User: The target is a bacterial ABM domain-containing protein.

Target sequence: MIDALIDEPVTLINAFTVPVDEAERFLHRWKDNARIMARQPGFLQARMYRSLVDDVELRFINVAEWESGKALDAARANPEFRASALRIVDDPDLHVTPRPVVYQVALEVQPGDLL

Starting minibinder: LKLNHHHHGNYTPEEKEEMYDVIWDIFFELEDKYGQLPFKKFMKKAEKRFKKLVPGIDKDDLKRAAKLLAFVYPLYFGYEAYLAGQ

Reply: Every structure and outcome here is a prediction, with no binding measurement behind it.

User: What does Y20M do to the starting binder?

Reply: Y20M gives a poorer predicted binder. Y20, in binder helix 1, lies against the target's L86, R87 and D90 and hydrogen bonds to D90. Methionine has neither the ring nor the hydroxyl, and the variant cannot be placed reliably on the target. The starting design remains the parent, the best so far and the basis for the next step.

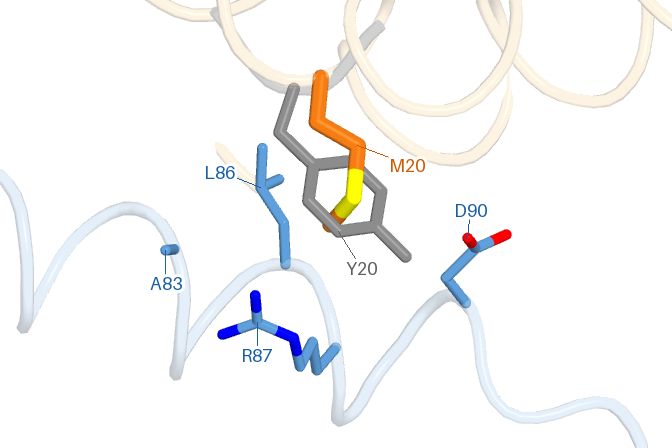
Y20M beside target A83, L86, R87 and D90, with the old side chain gray, the new one orange and target residues blue. Each close-up shows one of several predicted models, with close polar atoms joined by dashes; the text goes by what most predictions agree on, which may be fewer bonds.

User: What about W24E with Y76V?

Reply: The pair is expected to hurt. W24 in helix 1 covers target R82 and L86 and hydrogen bonds to the R82 backbone, while Y76 in helix 3 touches target M1. With both rings gone, no dependable binding arrangement emerges, and either substitution could be responsible.

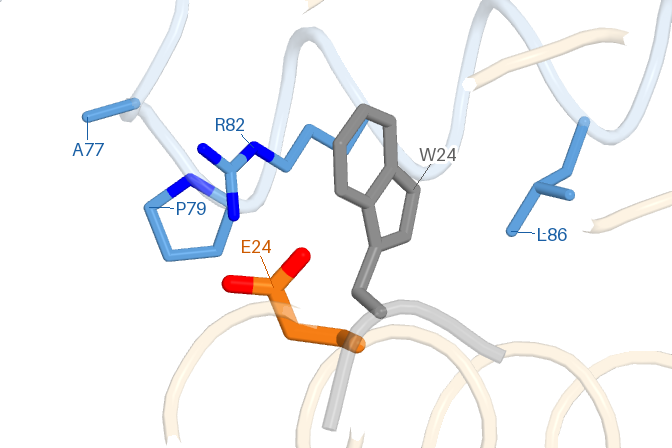
W24E with target A77, P79, R82 and L86.

User: And R64Y together with F77Y?

Reply: The modelled interface improves, and this becomes the parent. In binder helix 3, R64's salt bridge to target D90 gives way to a tyrosine that both rests against D90 and hydrogen bonds to it. Y77 settles against target M1, which F77 only grazed. Nearby, binder K67 leaves the backbone of target V89 to pair with D90, and binder V72 meets target L86 as binder I23 and L68 lose it. This step alone cannot divide the credit.

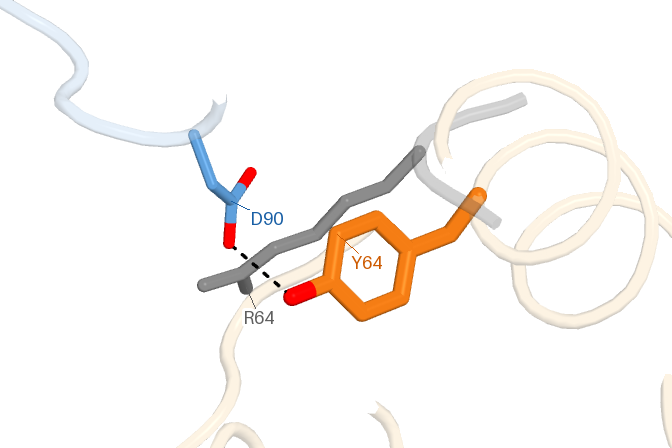
R64Y next to target D90.

User: How does Y77M compare with that parent?

Reply: It is predicted to weaken binding. Methionine hardly reaches target M1, where the tyrosine sat snugly, and the binder's Y76 loses a backbone hydrogen bond to target R76. Since phenylalanine also made little contact, tyrosine's ring and hydroxyl together may suit this spot. Y77 stays.

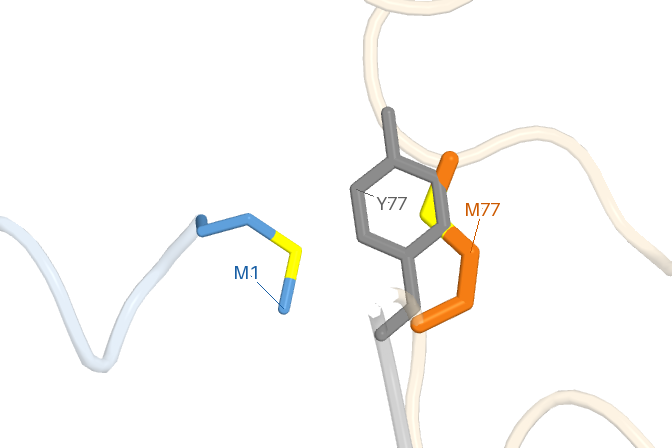
Y77M next to target M1.

User: What happens with F28Y?

Reply: Predicted binding is essentially unchanged. Either ring at this helix 1 position lies against target A77 and R82, and the added hydroxyl appears to find no partner. The parent keeps F28.

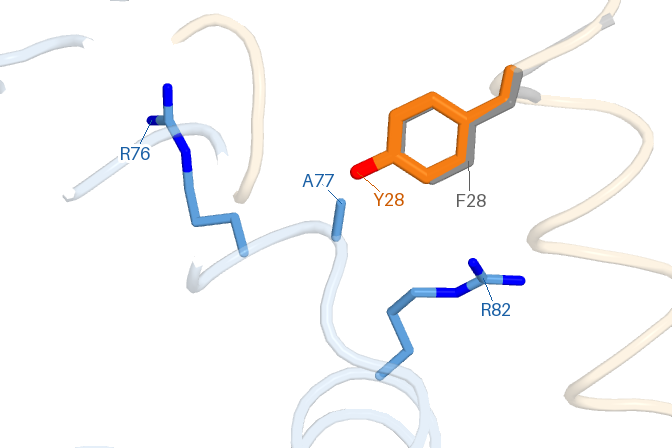
F28Y among target R76, A77 and R82.

User: What does Y64S do?

Reply: By the model, this variant is less likely to bind. Serine keeps a hydroxyl but makes no lasting contact, probably because it is too short to reach target D90 as tyrosine does. The binder's K16 takes over from K67 in pairing with D90, but binder F28 and V72 lose their contacts with target A77 and L86, respectively.

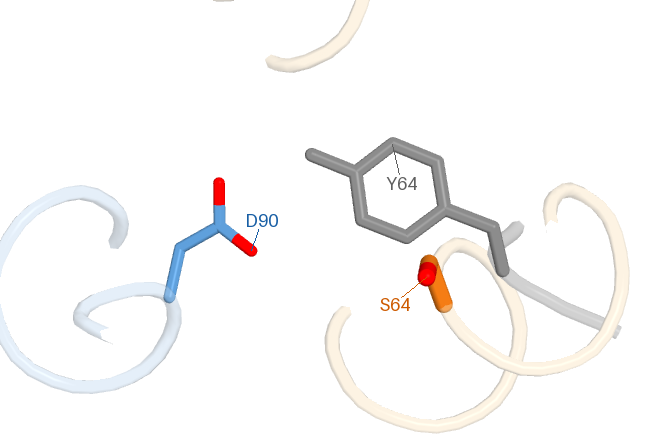
Y64S with target D90.

User: And Y64K?

Reply: Y64K is expected to hurt. Lysine still lies against target D90 and replaces the hydrogen bond with a salt bridge, while the binder's K67 loses its own bridge to D90. The two lysines may compete for one carboxylate, whereas a neutral tyrosine could share it. Complementary charge does not guarantee a gain.

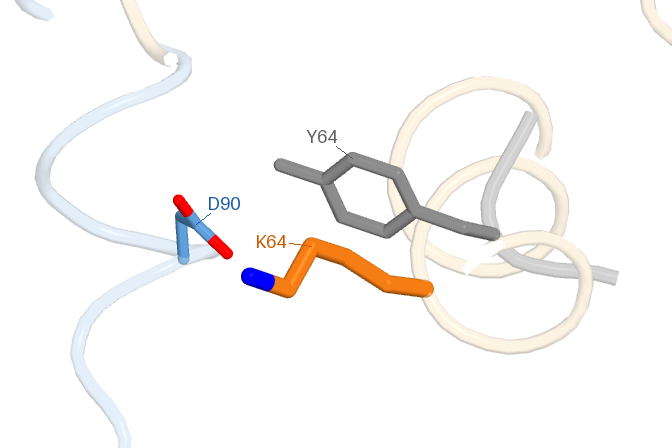
Y64K beside target D90.

User: How does Y20M fare in the parent carrying Y64 and Y77?

Reply: It makes a far poorer predicted binder. Without Y20's hydrogen bond to target D90 and its contacts with L86 and R87, the model again finds no trustworthy placement. Having the binder's Y64 on D90 apparently does not make Y20 dispensable.

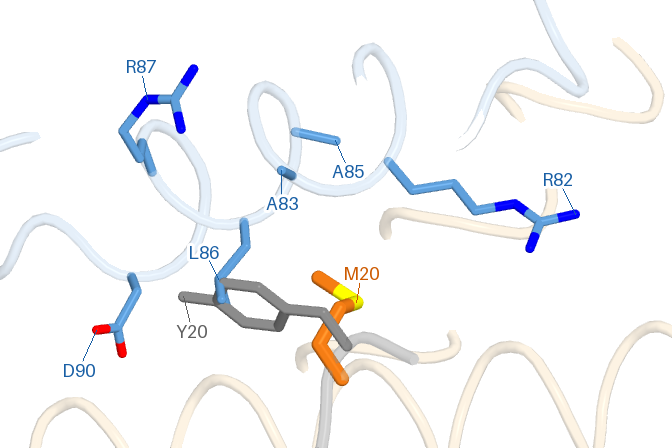
Y20M among target R82, A83, A85, L86, R87 and D90.

User: What about Y64I?

Reply: The modelled interface deteriorates sharply. Isoleucine only skims target D90 and cannot supply tyrosine's hydrogen bond. The surrounding contacts shift as they do with serine, so they do not explain the larger penalty, though a branched hydrocarbon is plausibly a poor neighbor for a carboxylate. Y64 is retained.

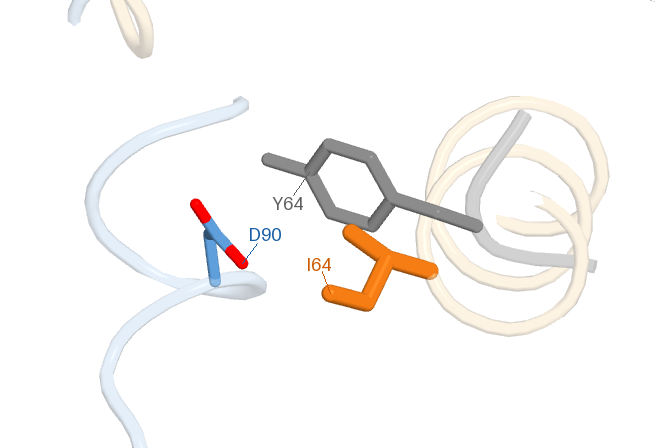
Y64I alongside target D90.

User: What does E17Y do?

Reply: It is predicted to weaken binding greatly. E17 in binder helix 1 forms a salt bridge with target R87, which the uncharged tyrosine scarcely contacts. Binder L75 also loses touch with target P98. The likely reading is that a negative charge serves this position better than a broad ring.

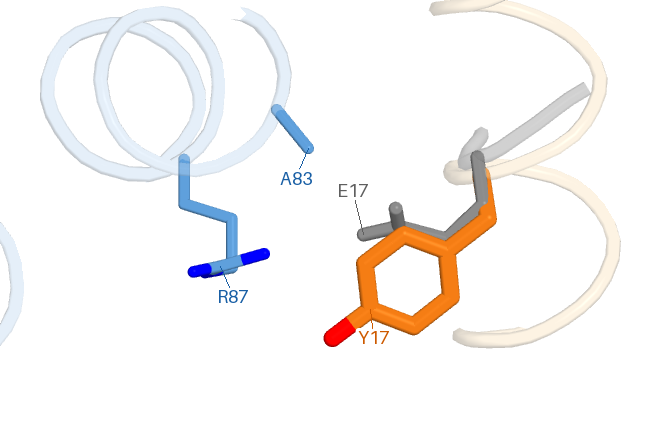
E17Y with target A83 and R87.

User: And V72F combined with Y76H?

Reply: That variant is much less likely to bind, by the model. In the parent's helix 3, V72 touches target L86, while Y76 contacts target M1 and R76, hydrogen bonds to target D73 and makes a backbone hydrogen bond with R76. The variant has no reliable bound structure. Phenylalanine might crowd L86, or histidine might fit poorly, but the effects cannot be separated.

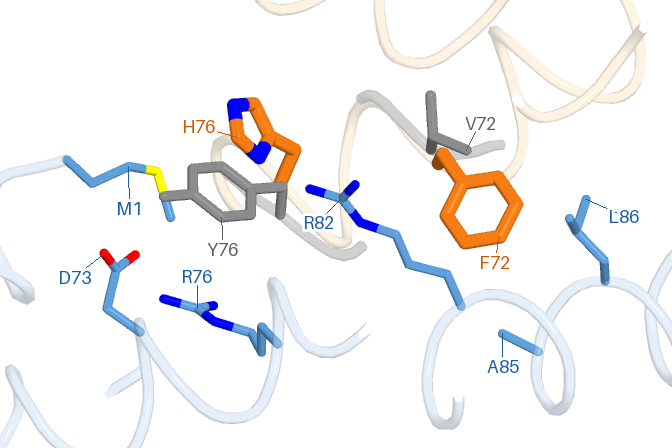
V72F and Y76H with target M1, D73, R76, R82, A85 and L86.

User: How about E17W with P74M?

Reply: Together they are expected to hurt badly. Tryptophan leans on target A83 in place of the salt bridge to R87. In helix 3, P74 only brushes target P100, and methionine is similarly marginal against T97, P98 and P100. The backbone hydrogen bond between binder Y79 and target P100 also disappears. The result fits E17Y, although replacing the proline may contribute, and neither substitution is kept.

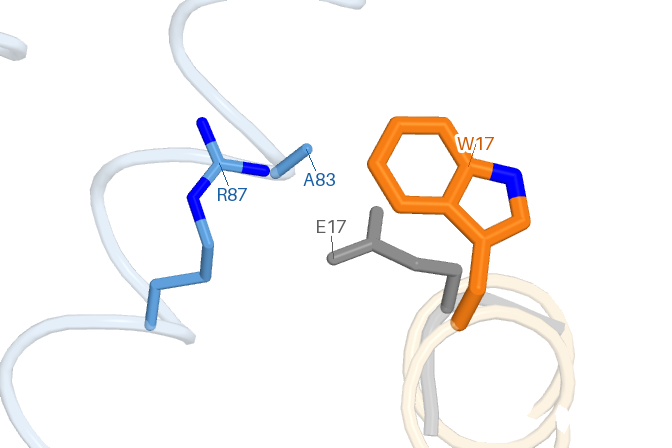
E17W beside target A83 and R87.

User: What happens with E31R?

Reply: E31R gives a better predicted binder and is carried forward. The glutamate, in binder helix 1, is at the fringe of target M1, and the arginine only just reaches target D73, so direct contacts explain little. Swapping a negative charge for a positive one near an aspartate may help, since charges interact at a distance.

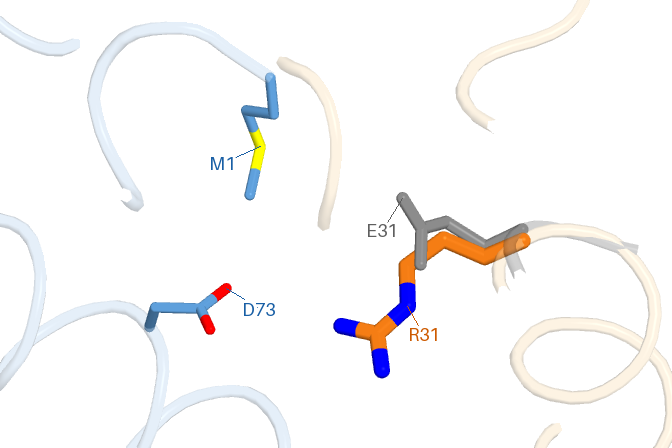
E31R with target M1 and D73.

User: What does Y20E do to this new parent?

Reply: The modelled interface deteriorates severely, leaving no convincing placement. Glutamate removes the ring that spans target L86, R87 and D90. It could in principle pair with R87, but it would also put a negative charge by D90, where tyrosine offers a hydrogen bond.

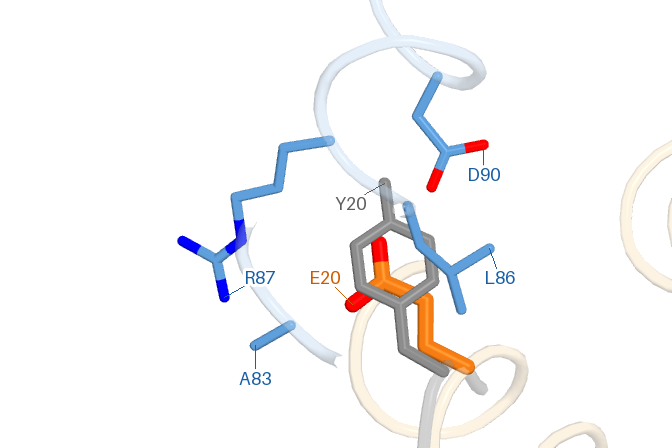
Y20E among target A83, L86, R87 and D90.

User: And K16I?

Reply: K16I is predicted to weaken binding. This helix 1 lysine makes only glancing contact with target D90 and P92, and isoleucine likewise grazes D90, so the contacts say little. The cost may come from losing a positive charge near D90 or from exposing a greasy side chain to water.

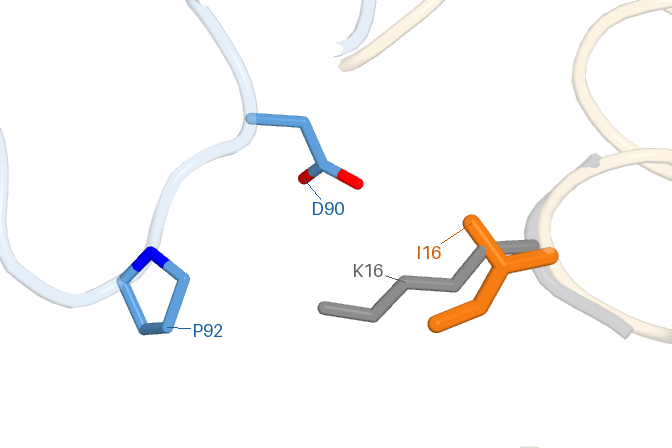
K16I near target D90 and P92.

User: What about Y20I?

Reply: By the model, the variant is far less likely to bind, and its position on the target is uncertain. Isoleucine, like methionine, is hydrophobic, but that seems insufficient to replace a flat ring across target L86 and R87 with a hydroxyl reaching D90.

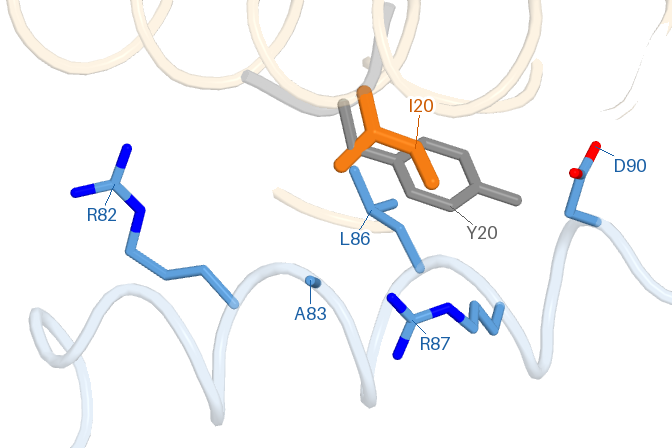
Y20I with target R82, A83, L86, R87 and D90.

User: How do Y64I and Y76F fare together?

Reply: They give a much poorer predicted binder. I64 loses the hydrogen bond to target D90 and nearly all contact with it. F76 keeps its contact and backbone hydrogen bond with target R76 but lets go of target M1 and D73. Y64I alone was already very costly in the earlier parent, so this step says little about Y76F.

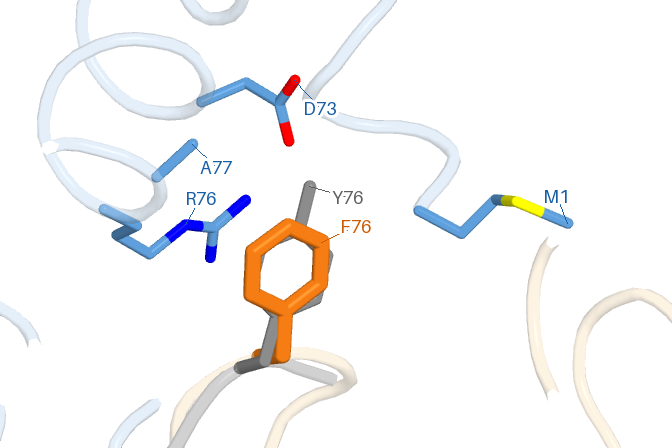
Y76F among target M1, D73, R76 and A77.

User: What does Y76M do?

Reply: Y76M is predicted to strengthen binding and joins the parent. Methionine stays against target R76, giving up tyrosine's hydrogen bonds and its contact with target M1. Meanwhile binder R31 forms a salt bridge with target D73, binder I23 regains target L86, and binder K16 replaces K67 in pairing with target D90. Perhaps the flexible methionine preserves useful packing while leaving D73 available to R31. A residue can lose contacts of its own while the modelled interface improves.

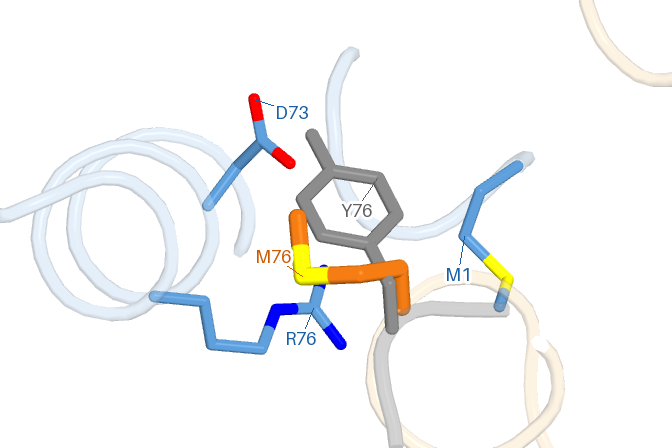
Y76M with target M1, D73 and R76.

User: And Y20F with L68F?

Reply: The pair is expected to hurt a great deal. F20 still rests on target L86 and D90 but loses R87 and the hydrogen bond to D90. In helix 3, F68 keeps leucine's contacts with target L86 and D90 and adds V89, while binder Y64 no longer lies against D90 and binder F71 leaves L86. The missing hydroxyl, crowding by the larger F68, or both could be responsible.

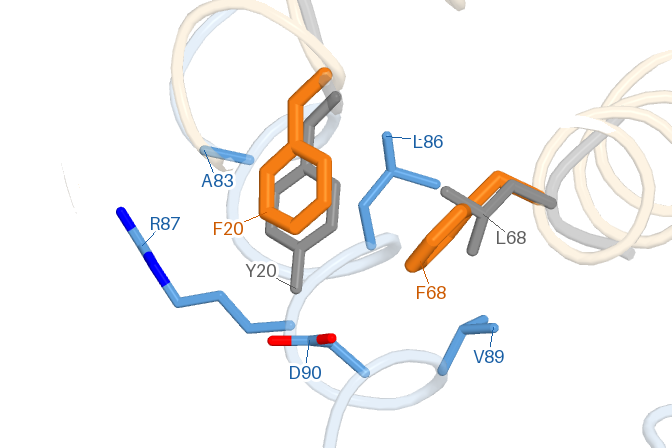
Y20F and L68F with target A83, L86, R87, V89 and D90.

User: Which design comes out best overall?

Reply: The one carrying R64Y, F77Y, E31R and Y76M. It is a far better predicted binder than the start, with a confidently modelled interface.

Its sequence: LKLNHHHHGNYTPEEKEEMYDVIWDIFFELRDKYGQLPFKKFMKKAEKRFKKLVPGIDKDDLKYAAKLLAFVYPLMYGYEAYLAGQ

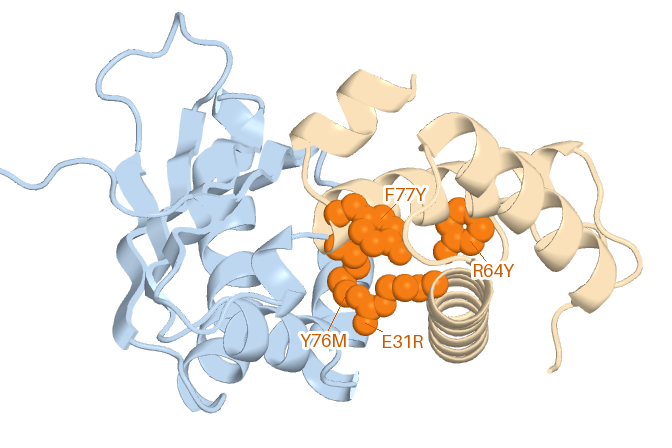
The whole final complex, with the target pale blue, the binder pale orange and side chains that differ from the start as orange spheres.

User: What does this target want from a binder?

Reply: The predictions favor a binder that covers the target helix from F81 to D90 with hydrophobic side chains and meets its charges with suitable partners. Binder Y20 and Y64 both offer target D90 a ring and a hydrogen bond, binder K16 adds a positive charge there, and binder E17 pairs with target R87. The binder's I23, W24, L68 and F71 surround target L86, though none is tested alone. Either phenylalanine or tyrosine serves at binder position 28.

Beyond that helix, the predictions favor arginine at binder position 31 facing target D73, methionine at 76 against target R76, and tyrosine at 77 against target M1. Binder Y79 adds a backbone hydrogen bond to target P100.

They disfavor aliphatic or acidic side chains at binder position 20, small, branched or basic ones at 64, an aromatic ring in place of the charge at 17, isoleucine at 16 and methionine at 77. Removing the binder's W24 or enlarging its L68 or V72 also looks risky, although that evidence comes only from paired substitutions.